# Minibinder design review: a TerB family protein

Target, a TerB family tellurite resistance protein from Prevotellaceae (possibly one domain of it): MSFIDLFKSRESREKLSHLKNLVAVAFADGKLEDNEMAALAAVMARDGLTPSDLERCIKKPKGIKFLPPETPGQRVVYLKDMVLLMMCDGDIDDRELAICKATAIALGFKHEVIDAMIMDIIADIKRNRNF

Starting design, a 93-residue minibinder: MDEEEEREEILESIQNFLIMFFKFRKMLRRRSGKSLKKILDELIDAADELRELIRRSDVDPGEKRDLIEALDEMEEYLQREYKKRKDMRKPRQ

Here is the predicted structure of the unmutated complex.
């Protein structure tokens, strides 16, 4: 239990930091639109995060330190979630796409794969939206 | 500072920029009586800080160019949207 609890706690902290960043973007004007709440709920369900975690992100975000994704899989998930949130208000435009590319570069993805990866993410999001 | 630490710093700075960007978009949509100009100025300052981090980093020159271009395009977009909002507030008053 002790070793697994420590590892799970560290991973849980990364997931909470990620949720904090998503909430900061979505709640920037003090309101959550229905599509933004749906996106946050999906992330929370995937990551095993609770309504209490969400409340903490809304009310006390400064108590949650930035912990970037460590593994390649976590980095892909991080980027997907950011793109999903960007697309809540409609299709991503060229400037938002440029920020997606900058984020992928900062996450350590190789230049050769970034464009295809982002296009796949966008296509997956559009397929799941049903309009 | 090693390359991974530089990338983490850049990523955190991009996150802060995104938060301000979405705040600007939401306030632009709502026609806030608050200083939209102040938020735009904060975004410009954040972009300048991020450019400086990128320029002094050890990331590949091609990556630096792509990151700088993305920031320049985003800043031009924000200024155009602000100007459109400001122009719409002018007529007849």

The site is largely helical. On the target, Phe66, Ile99, Ala102, Ile105 and Ala106 offer nonpolar surface, with Val25 and Met86 extending it toward the acidic Asp29, Glu33, Glu36, Asp89 and Glu96. The binder meets this face with its first and third helices.

All structures and binding effects here are inferred by computation, not observed. Each step mutates the baseline, the best design so far, and its mutations are dropped unless the variant becomes the new baseline.

## Step 1

Glu12→Lys/Gly62→Glu leaves predicted binding about the same. Binder position 12 rests on target Phe66 with either charge, presumably through the aliphatic stem that glutamate and lysine share. The new Glu62 only grazes target His111.

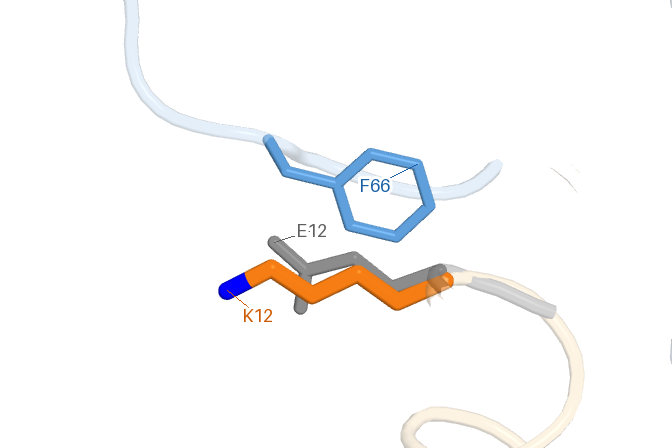
Glu12→Lys beside target Phe66, with the old side chain gray, the new one orange and target residues blue. These views use one predicted model apiece and draw its polar contacts as dashes; some don't hold up in repeat predictions, and the text doesn't count them.

## Step 2

Ile14→Lys/Leu18→Tyr/Phe22→Val/Arg80→Trp gives a far poorer predicted binder. No reliable pose emerges, so the new contacts are unknown. In the baseline, binder Ile14, Leu18 and Phe22 cover target Ala102, Ile99, Met86 and Val25. Placing a charge and a bulky phenol on this nonpolar surface may be too disruptive.

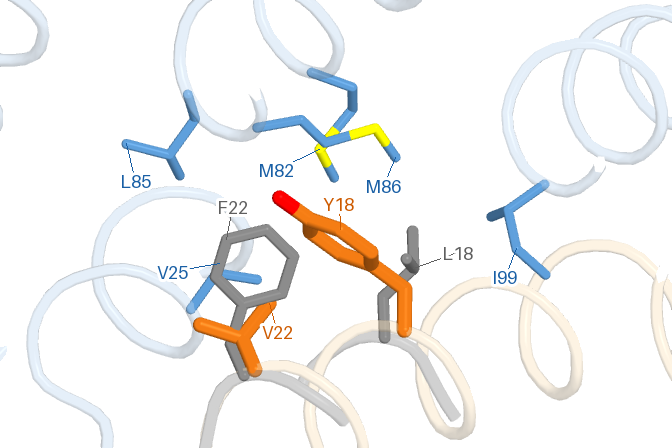
Leu18→Tyr/Phe22→Val, laid onto the earlier pose, with target Val25, Met82, Leu85, Met86 and Ile99.

## Step 3

With Leu18→Ala/Arg80→Lys, the design is neither a better nor a poorer predicted binder. Binder Ala18 gives up target Met86 and scarcely reaches Ile99, but binder Phe21 now leans on that isoleucine, perhaps compensating. Binder Lys80 avoids the old arginine's close approach to the like-charged target Arg95, with no net benefit.

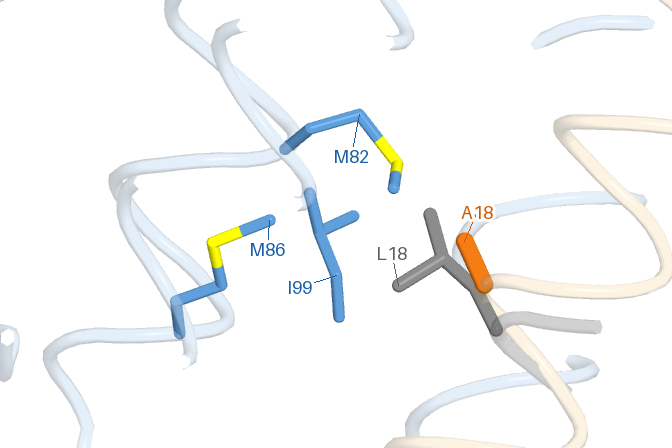
Leu18→Ala with target Met82, Met86 and Ile99.

## Step 4

Glu12→Lys/Leu18→Ala makes a better predicted binder and becomes the baseline. Binder Lys12 keeps target Phe66, and Ala18 sits against target Ile99. Binder Glu8 and Ile14 pick up target Phe66 and Thr103, respectively, suggesting that a smaller residue at 18 lets the helix settle differently. Each mutation was neutral with a different partner, so neither earns the credit alone.

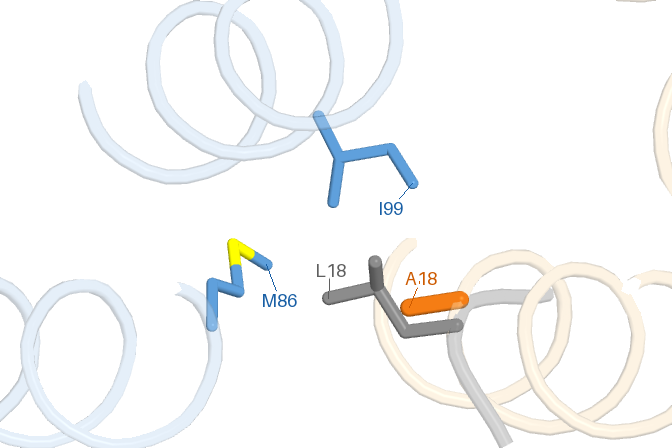
Leu18→Ala with target Met86 and Ile99.

## Step 5

A far poorer predicted binder results from Arg7→Ile/Arg29→Asn. Binder Arg7 lies along target Ala106 and Gly108, whereas the shorter, branched isoleucine just brushes Ala106. Position 29 has no stable contact either way, and binder Arg25 swaps its salt bridge from target Asp93 to Asp89. These modest shifts do not explain so large a drop.

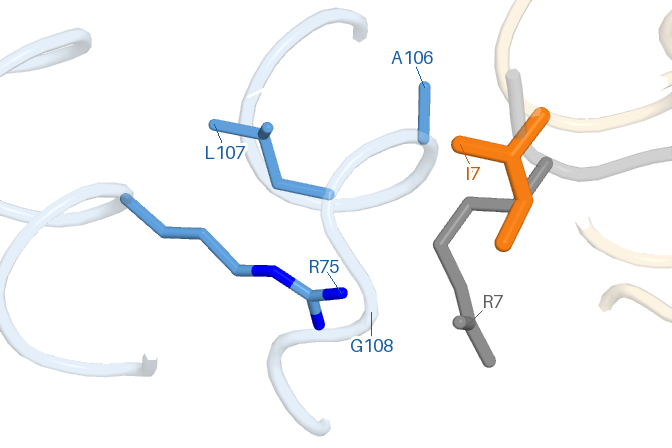
Arg7→Ile with target Arg75, Ala106, Leu107 and Gly108.

## Step 6

Lys12→Met/Phe22→Leu/Glu63→Leu/Asp66→Glu is a poorer predicted binder. Binder Met12 retains target Phe66, while Leu22 keeps target Val25 and Met86 but loses Glu96. The mutations at binder positions 63 and 66 remove hydrogen bonds to target His111, which may cost more than Leu63 recovers against target Ile105.

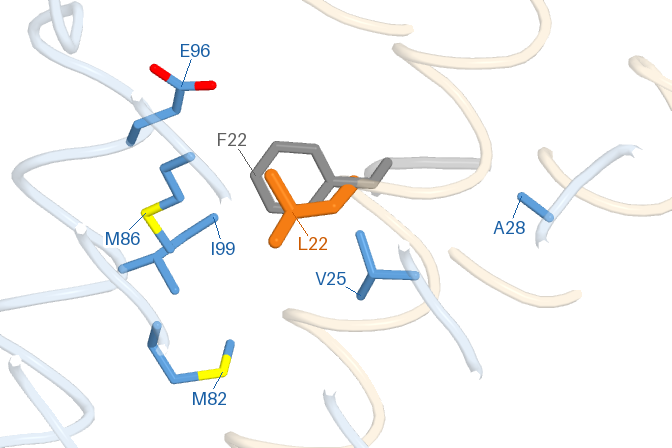
Phe22→Leu with target Val25, Met86, Glu96 and Ile99.

## Step 7

Glu63→Tyr/Met74→Val yields a better predicted binder, and both mutations join the baseline. Binder Tyr63 trades a backbone hydrogen bond at target His111 for packing on Ile105 and Ala106, a nonpolar patch that plausibly suits a broad ring. The compact Val74 releases target Arg95 but holds Ala98 and Ile99. Binder Asp66 and Ala70 also gain target Ile105 and Ala102, respectively, as though the third helix seats more snugly.

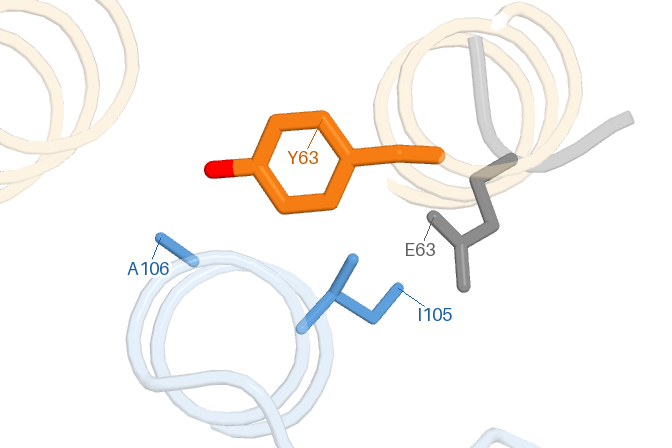
Glu63→Tyr with target Ile105 and Ala106, the old binder laid onto the new pose.

## Step 8

Arg7→Leu/Ala70→Asp produces a much poorer predicted binder. Binder Leu7 finds target Pro68, where the arginine has no steady partner in this baseline. Asp70, however, loses the alanine's contact with target Ala102 and only skims Ala98 and Lys101. A carboxylate probably fits badly where a methyl group meets nonpolar surface, though the mutation at 7 may contribute.

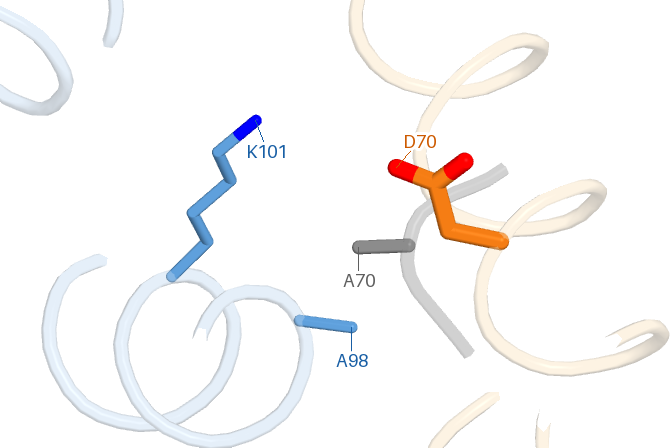
Ala70→Asp with target Ala98 and Lys101, the old binder laid onto the new pose.

## Step 9

The variant Leu11→Phe/Arg30→Tyr/Asp66→Leu/Val74→Phe is a poorer predicted binder. Binder Phe11 keeps target Phe66, Ala106 and Leu107 and adds Pro68, Pro69, Tyr78 and Thr103, while binder Leu66 and Phe74 both pack against the target. Wider contact is evidently not enough. One possible cost is at binder position 30, where salt bridges to target Asp29, Glu33 and Asp89 give way to a hydrogen bond with Glu33.

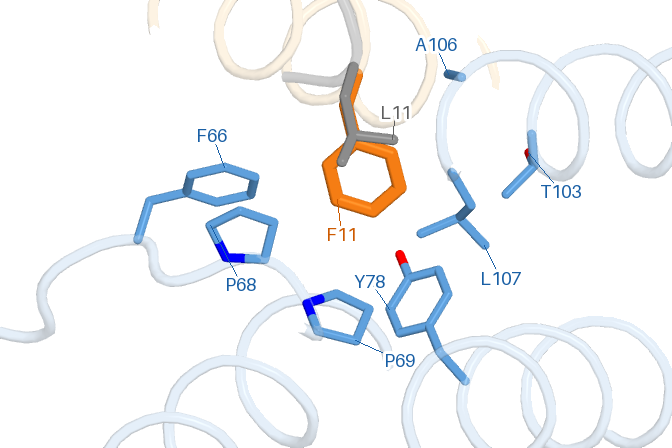
Leu11→Phe amid target Phe66, Pro68, Pro69, Tyr78, Thr103, Ala106 and Leu107.

## Step 10

Ile14→Leu/Phe22→Ala is about as good a predicted binder as the baseline. Binder Leu14 covers target Ala102 and Thr103 just as its isomer does. Ala22 keeps target Val25 but loses Met86 and Glu96, so the ring at 22 appears dispensable, at least alongside Leu14.

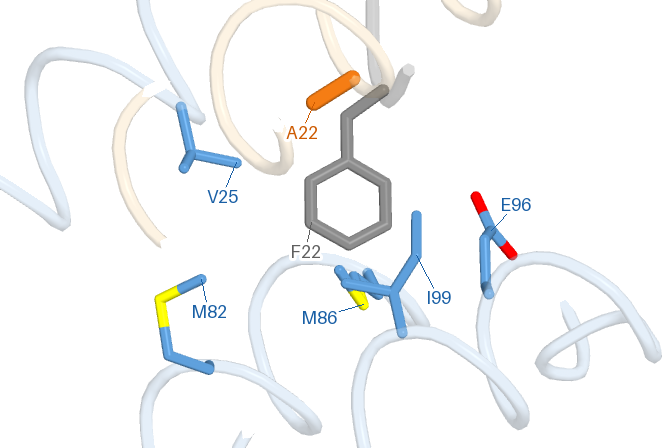
Phe22→Ala with target Val25, Met86 and Glu96.

## Step 11

Ile14→Leu/Ile19→Ala/Arg25→Lys/Asp87→Lys is a better predicted binder and takes over as the baseline. The partners are unchanged: binder Leu14 meets target Ala102 and Thr103, Ala19 meets target Ala24 and Val25, and Lys25 bridges to target Asp93 and Glu96. Binder Lys87 makes no lasting contact. Less crowding at 19, or more positive charge near an acidic site, could help, but the contacts do not identify a cause.

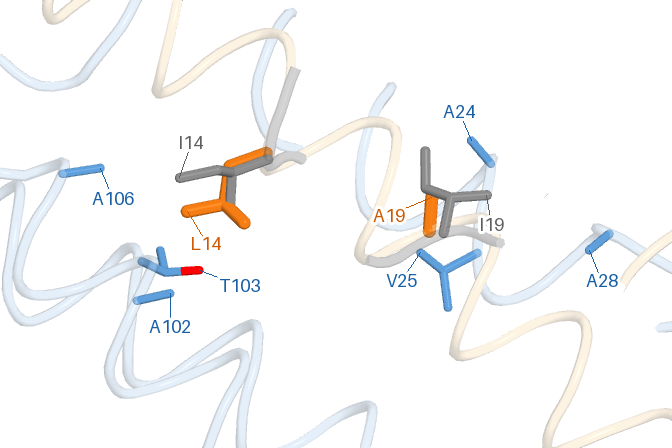
Ile14→Leu/Ile19→Ala with target Ala24, Val25, Ala102 and Thr103.

## Step 12

Glu8→Gly/Ala19→Ile/Phe22→Pro/Tyr63→Arg leaves a far poorer predicted binder. Binder Gly8 nearly loses target Pro68, Ile19 loses target Ala24, and Arg63 exchanges target Ala106 for Gly108. Pro22 has no stable contact. Since alanine was tolerated there, proline's distortion of the helix is a likelier problem than the missing ring, and glycine may loosen the same helix further.

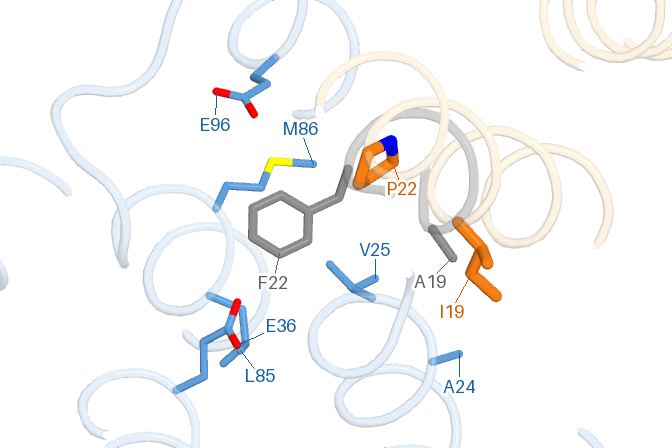
Ala19→Ile/Phe22→Pro with target Ala24, Val25 and Met86.

## Step 13

After Gln15→Met/Arg29→Leu, the design is a poorer predicted binder. Binder Met15 packs against target Met82 and Thr103 but cannot reproduce the glutamine's hydrogen bond to Tyr78. Binder Leu29 also drops the arginine's contact with target Asp89. Both mutations strip a polar group from beside a polar partner, and either could be responsible.

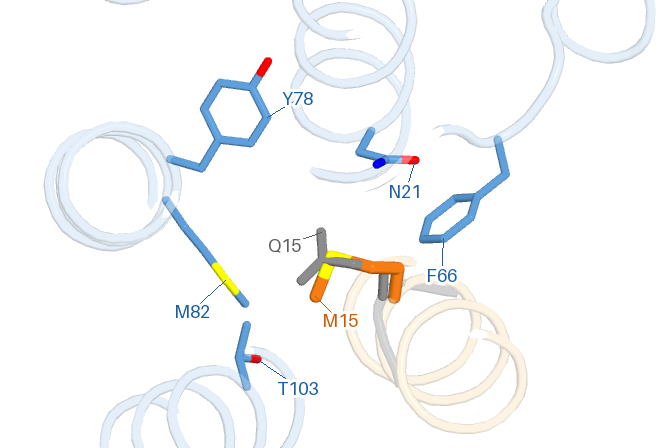
Gln15→Met with target Tyr78, Met82 and Thr103.

## Step 14

Phe21→Ser/Ala70→Tyr/Glu73→Thr/Tyr77→Arg is a far poorer predicted binder. Binder Phe21 spans target Arg95, Glu96 and Ile99, whereas serine hardly reaches Arg95. Binder Tyr70 moves from target Ala102 to Lys101, perhaps too large for the original space, and Thr73 loses an already faint contact. A new salt bridge from binder Arg77 to target Asp94 does not rescue the variant.

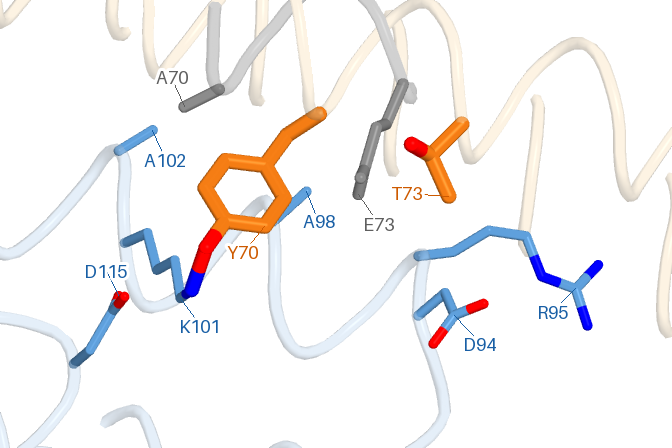
Ala70→Tyr/Glu73→Thr with target Arg95, Ala98, Lys101 and Ala102.

## Step 15

Lys37→Arg/Ala70→Asp also makes a poorer predicted binder. The conservative mutation at binder position 37 lies on the second helix, without steady target contact, so suspicion falls on Asp70. This time it stays against target Ala102, where shielding a charge from water is probably costly.

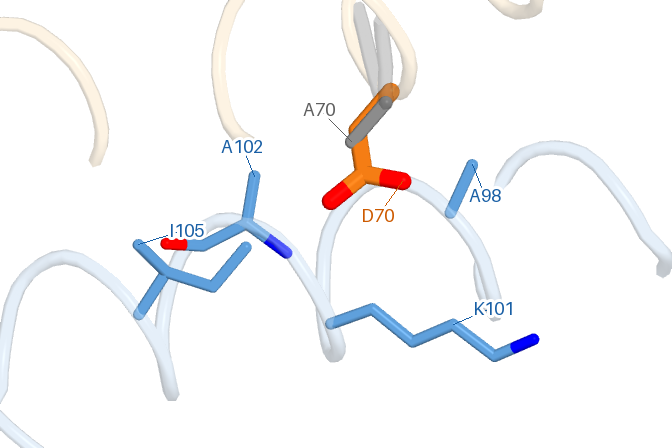
Ala70→Asp with target Ala98, Lys101, Ala102 and Ile105.

## Step 16

The pair Leu11→Ala/Asp66→Arg gives a poorer predicted binder. Binder Ala11 still touches target Phe66 but falls short of Ala106 and Leu107, likely leaving that hydrophobic patch underfilled. Binder Arg66 shifts from target Ile105 to His111. Farther away, binder Lys26 loses its bonds to target Asp29 and the Lys31 backbone, although binder Arg29 and Arg30 gain salt bridges.

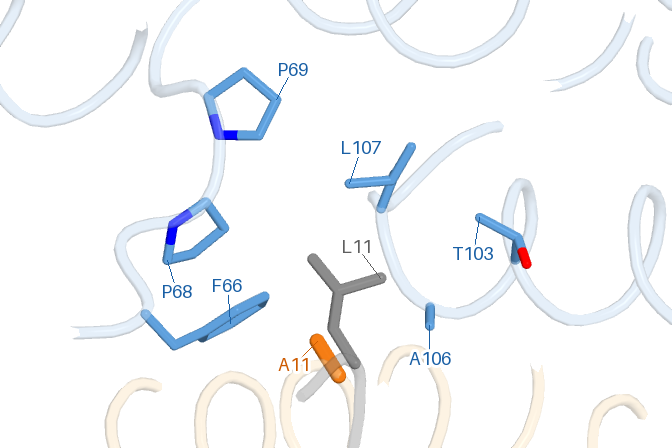
Leu11→Ala with target Phe66, Ala106 and Leu107.

## Step 17

Leu11→Gln/Lys23→Pro turns out a poorer predicted binder. Binder Gln11 hydrogen-bonds to the backbone of target Ala106 but loses Leu107, and brings an amide into nonpolar surroundings. Binder Pro23 contacts target Val25 and Ala28, yet may strain its own helix. Nearby, binder Lys26 again lets go of target Asp29 and Lys31.

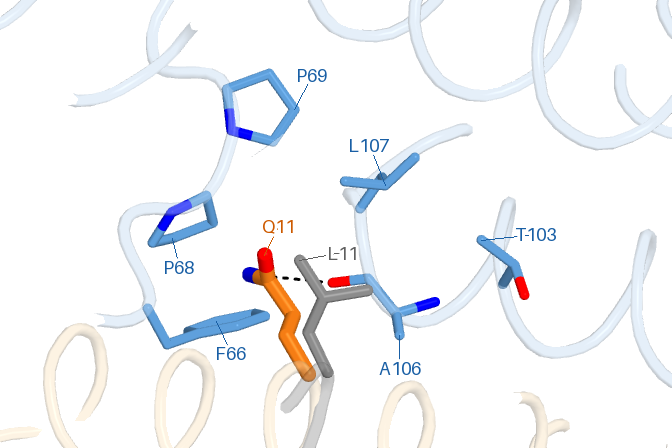
Leu11→Gln with target Phe66, Ala106 and Leu107.

## Step 18

With Gln15→Asn/Phe21→Met/Lys23→Glu/Glu73→Lys, the result is a much poorer predicted binder. The shorter binder Asn15 bonds to the backbone of target Asn21 instead of to Tyr78. Binder Met21 loses target Glu96, and Lys73 finds no steady partner. Binder Glu23 places a negative charge against target Asp29, a probable repulsion, though the blame cannot be divided.

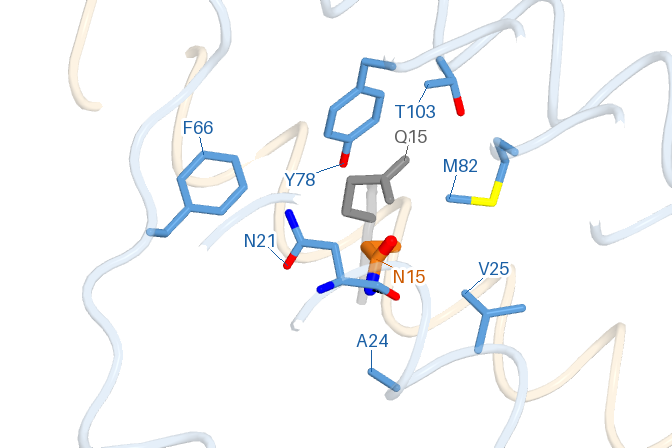
Gln15→Asn with target Asn21, Tyr78, Met82 and Thr103.

## The resulting design

The best design, from step 11: MDEEEEREEILKSLQNFAAMFFKFKKMLRRRSGKSLKKILDELIDAADELRELIRRSDVDPGYKRDLIEALDEVEEYLQREYKKRKKMRKPRQ

It carries Glu12→Lys/Ile14→Leu/Leu18→Ala/Ile19→Ala/Arg25→Lys/Glu63→Tyr/Met74→Val/Asp87→Lys. It is a far better predicted binder than the starting design, and its interface is modelled with confidence.

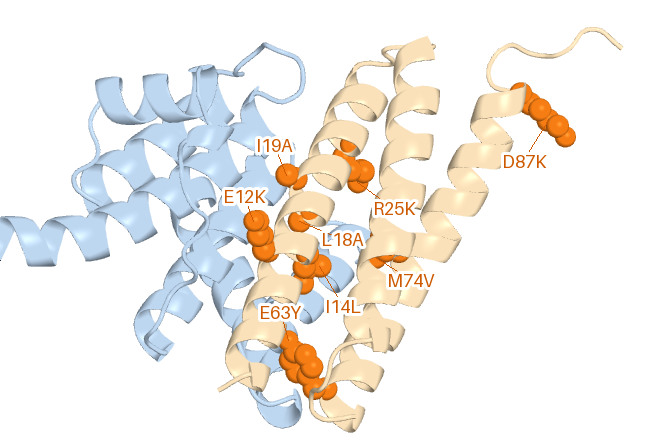
The final complex, with the target pale blue, the binder pale orange and side chains that differ from the start as orange spheres.

## What the target wants

The predictions favor nonpolar side chains of well-matched size, though grouped mutations make each preference an inference. On the binder's first helix, Leu11 covers target Phe66, Ala106 and Leu107, Leu14 covers target Ala102 and Thr103, and Phe21 spans target Arg95, Glu96 and Ile99. Alanine serves at binder positions 18 and 19, and is tolerated at 22. On the third helix, the favored set is Tyr63 against target Ile105 and Ala106, a small Ala70 against target Ala102, and Val74 against target Ile99.

Among polar contacts, the predictions favor binder Gln15, long enough to bond with target Tyr78, and positive charges facing the acidic edge. Binder Lys25 pairs with target Asp93 and Glu96, while binder Lys26 and Arg30 share target Asp29 and reach Glu36 and Glu33, respectively. Binder Arg7 also seems worth keeping, although its contacts do not show why.

The predictions disfavor variants with proline or glycine in the first helix, charge or bulk at binder position 70, an acid at 23, or the tested replacements of binder Leu11, Gln15 and Phe21. Extra contacts are no guarantee of better predicted binding: every improvement includes a smaller side chain at the interface.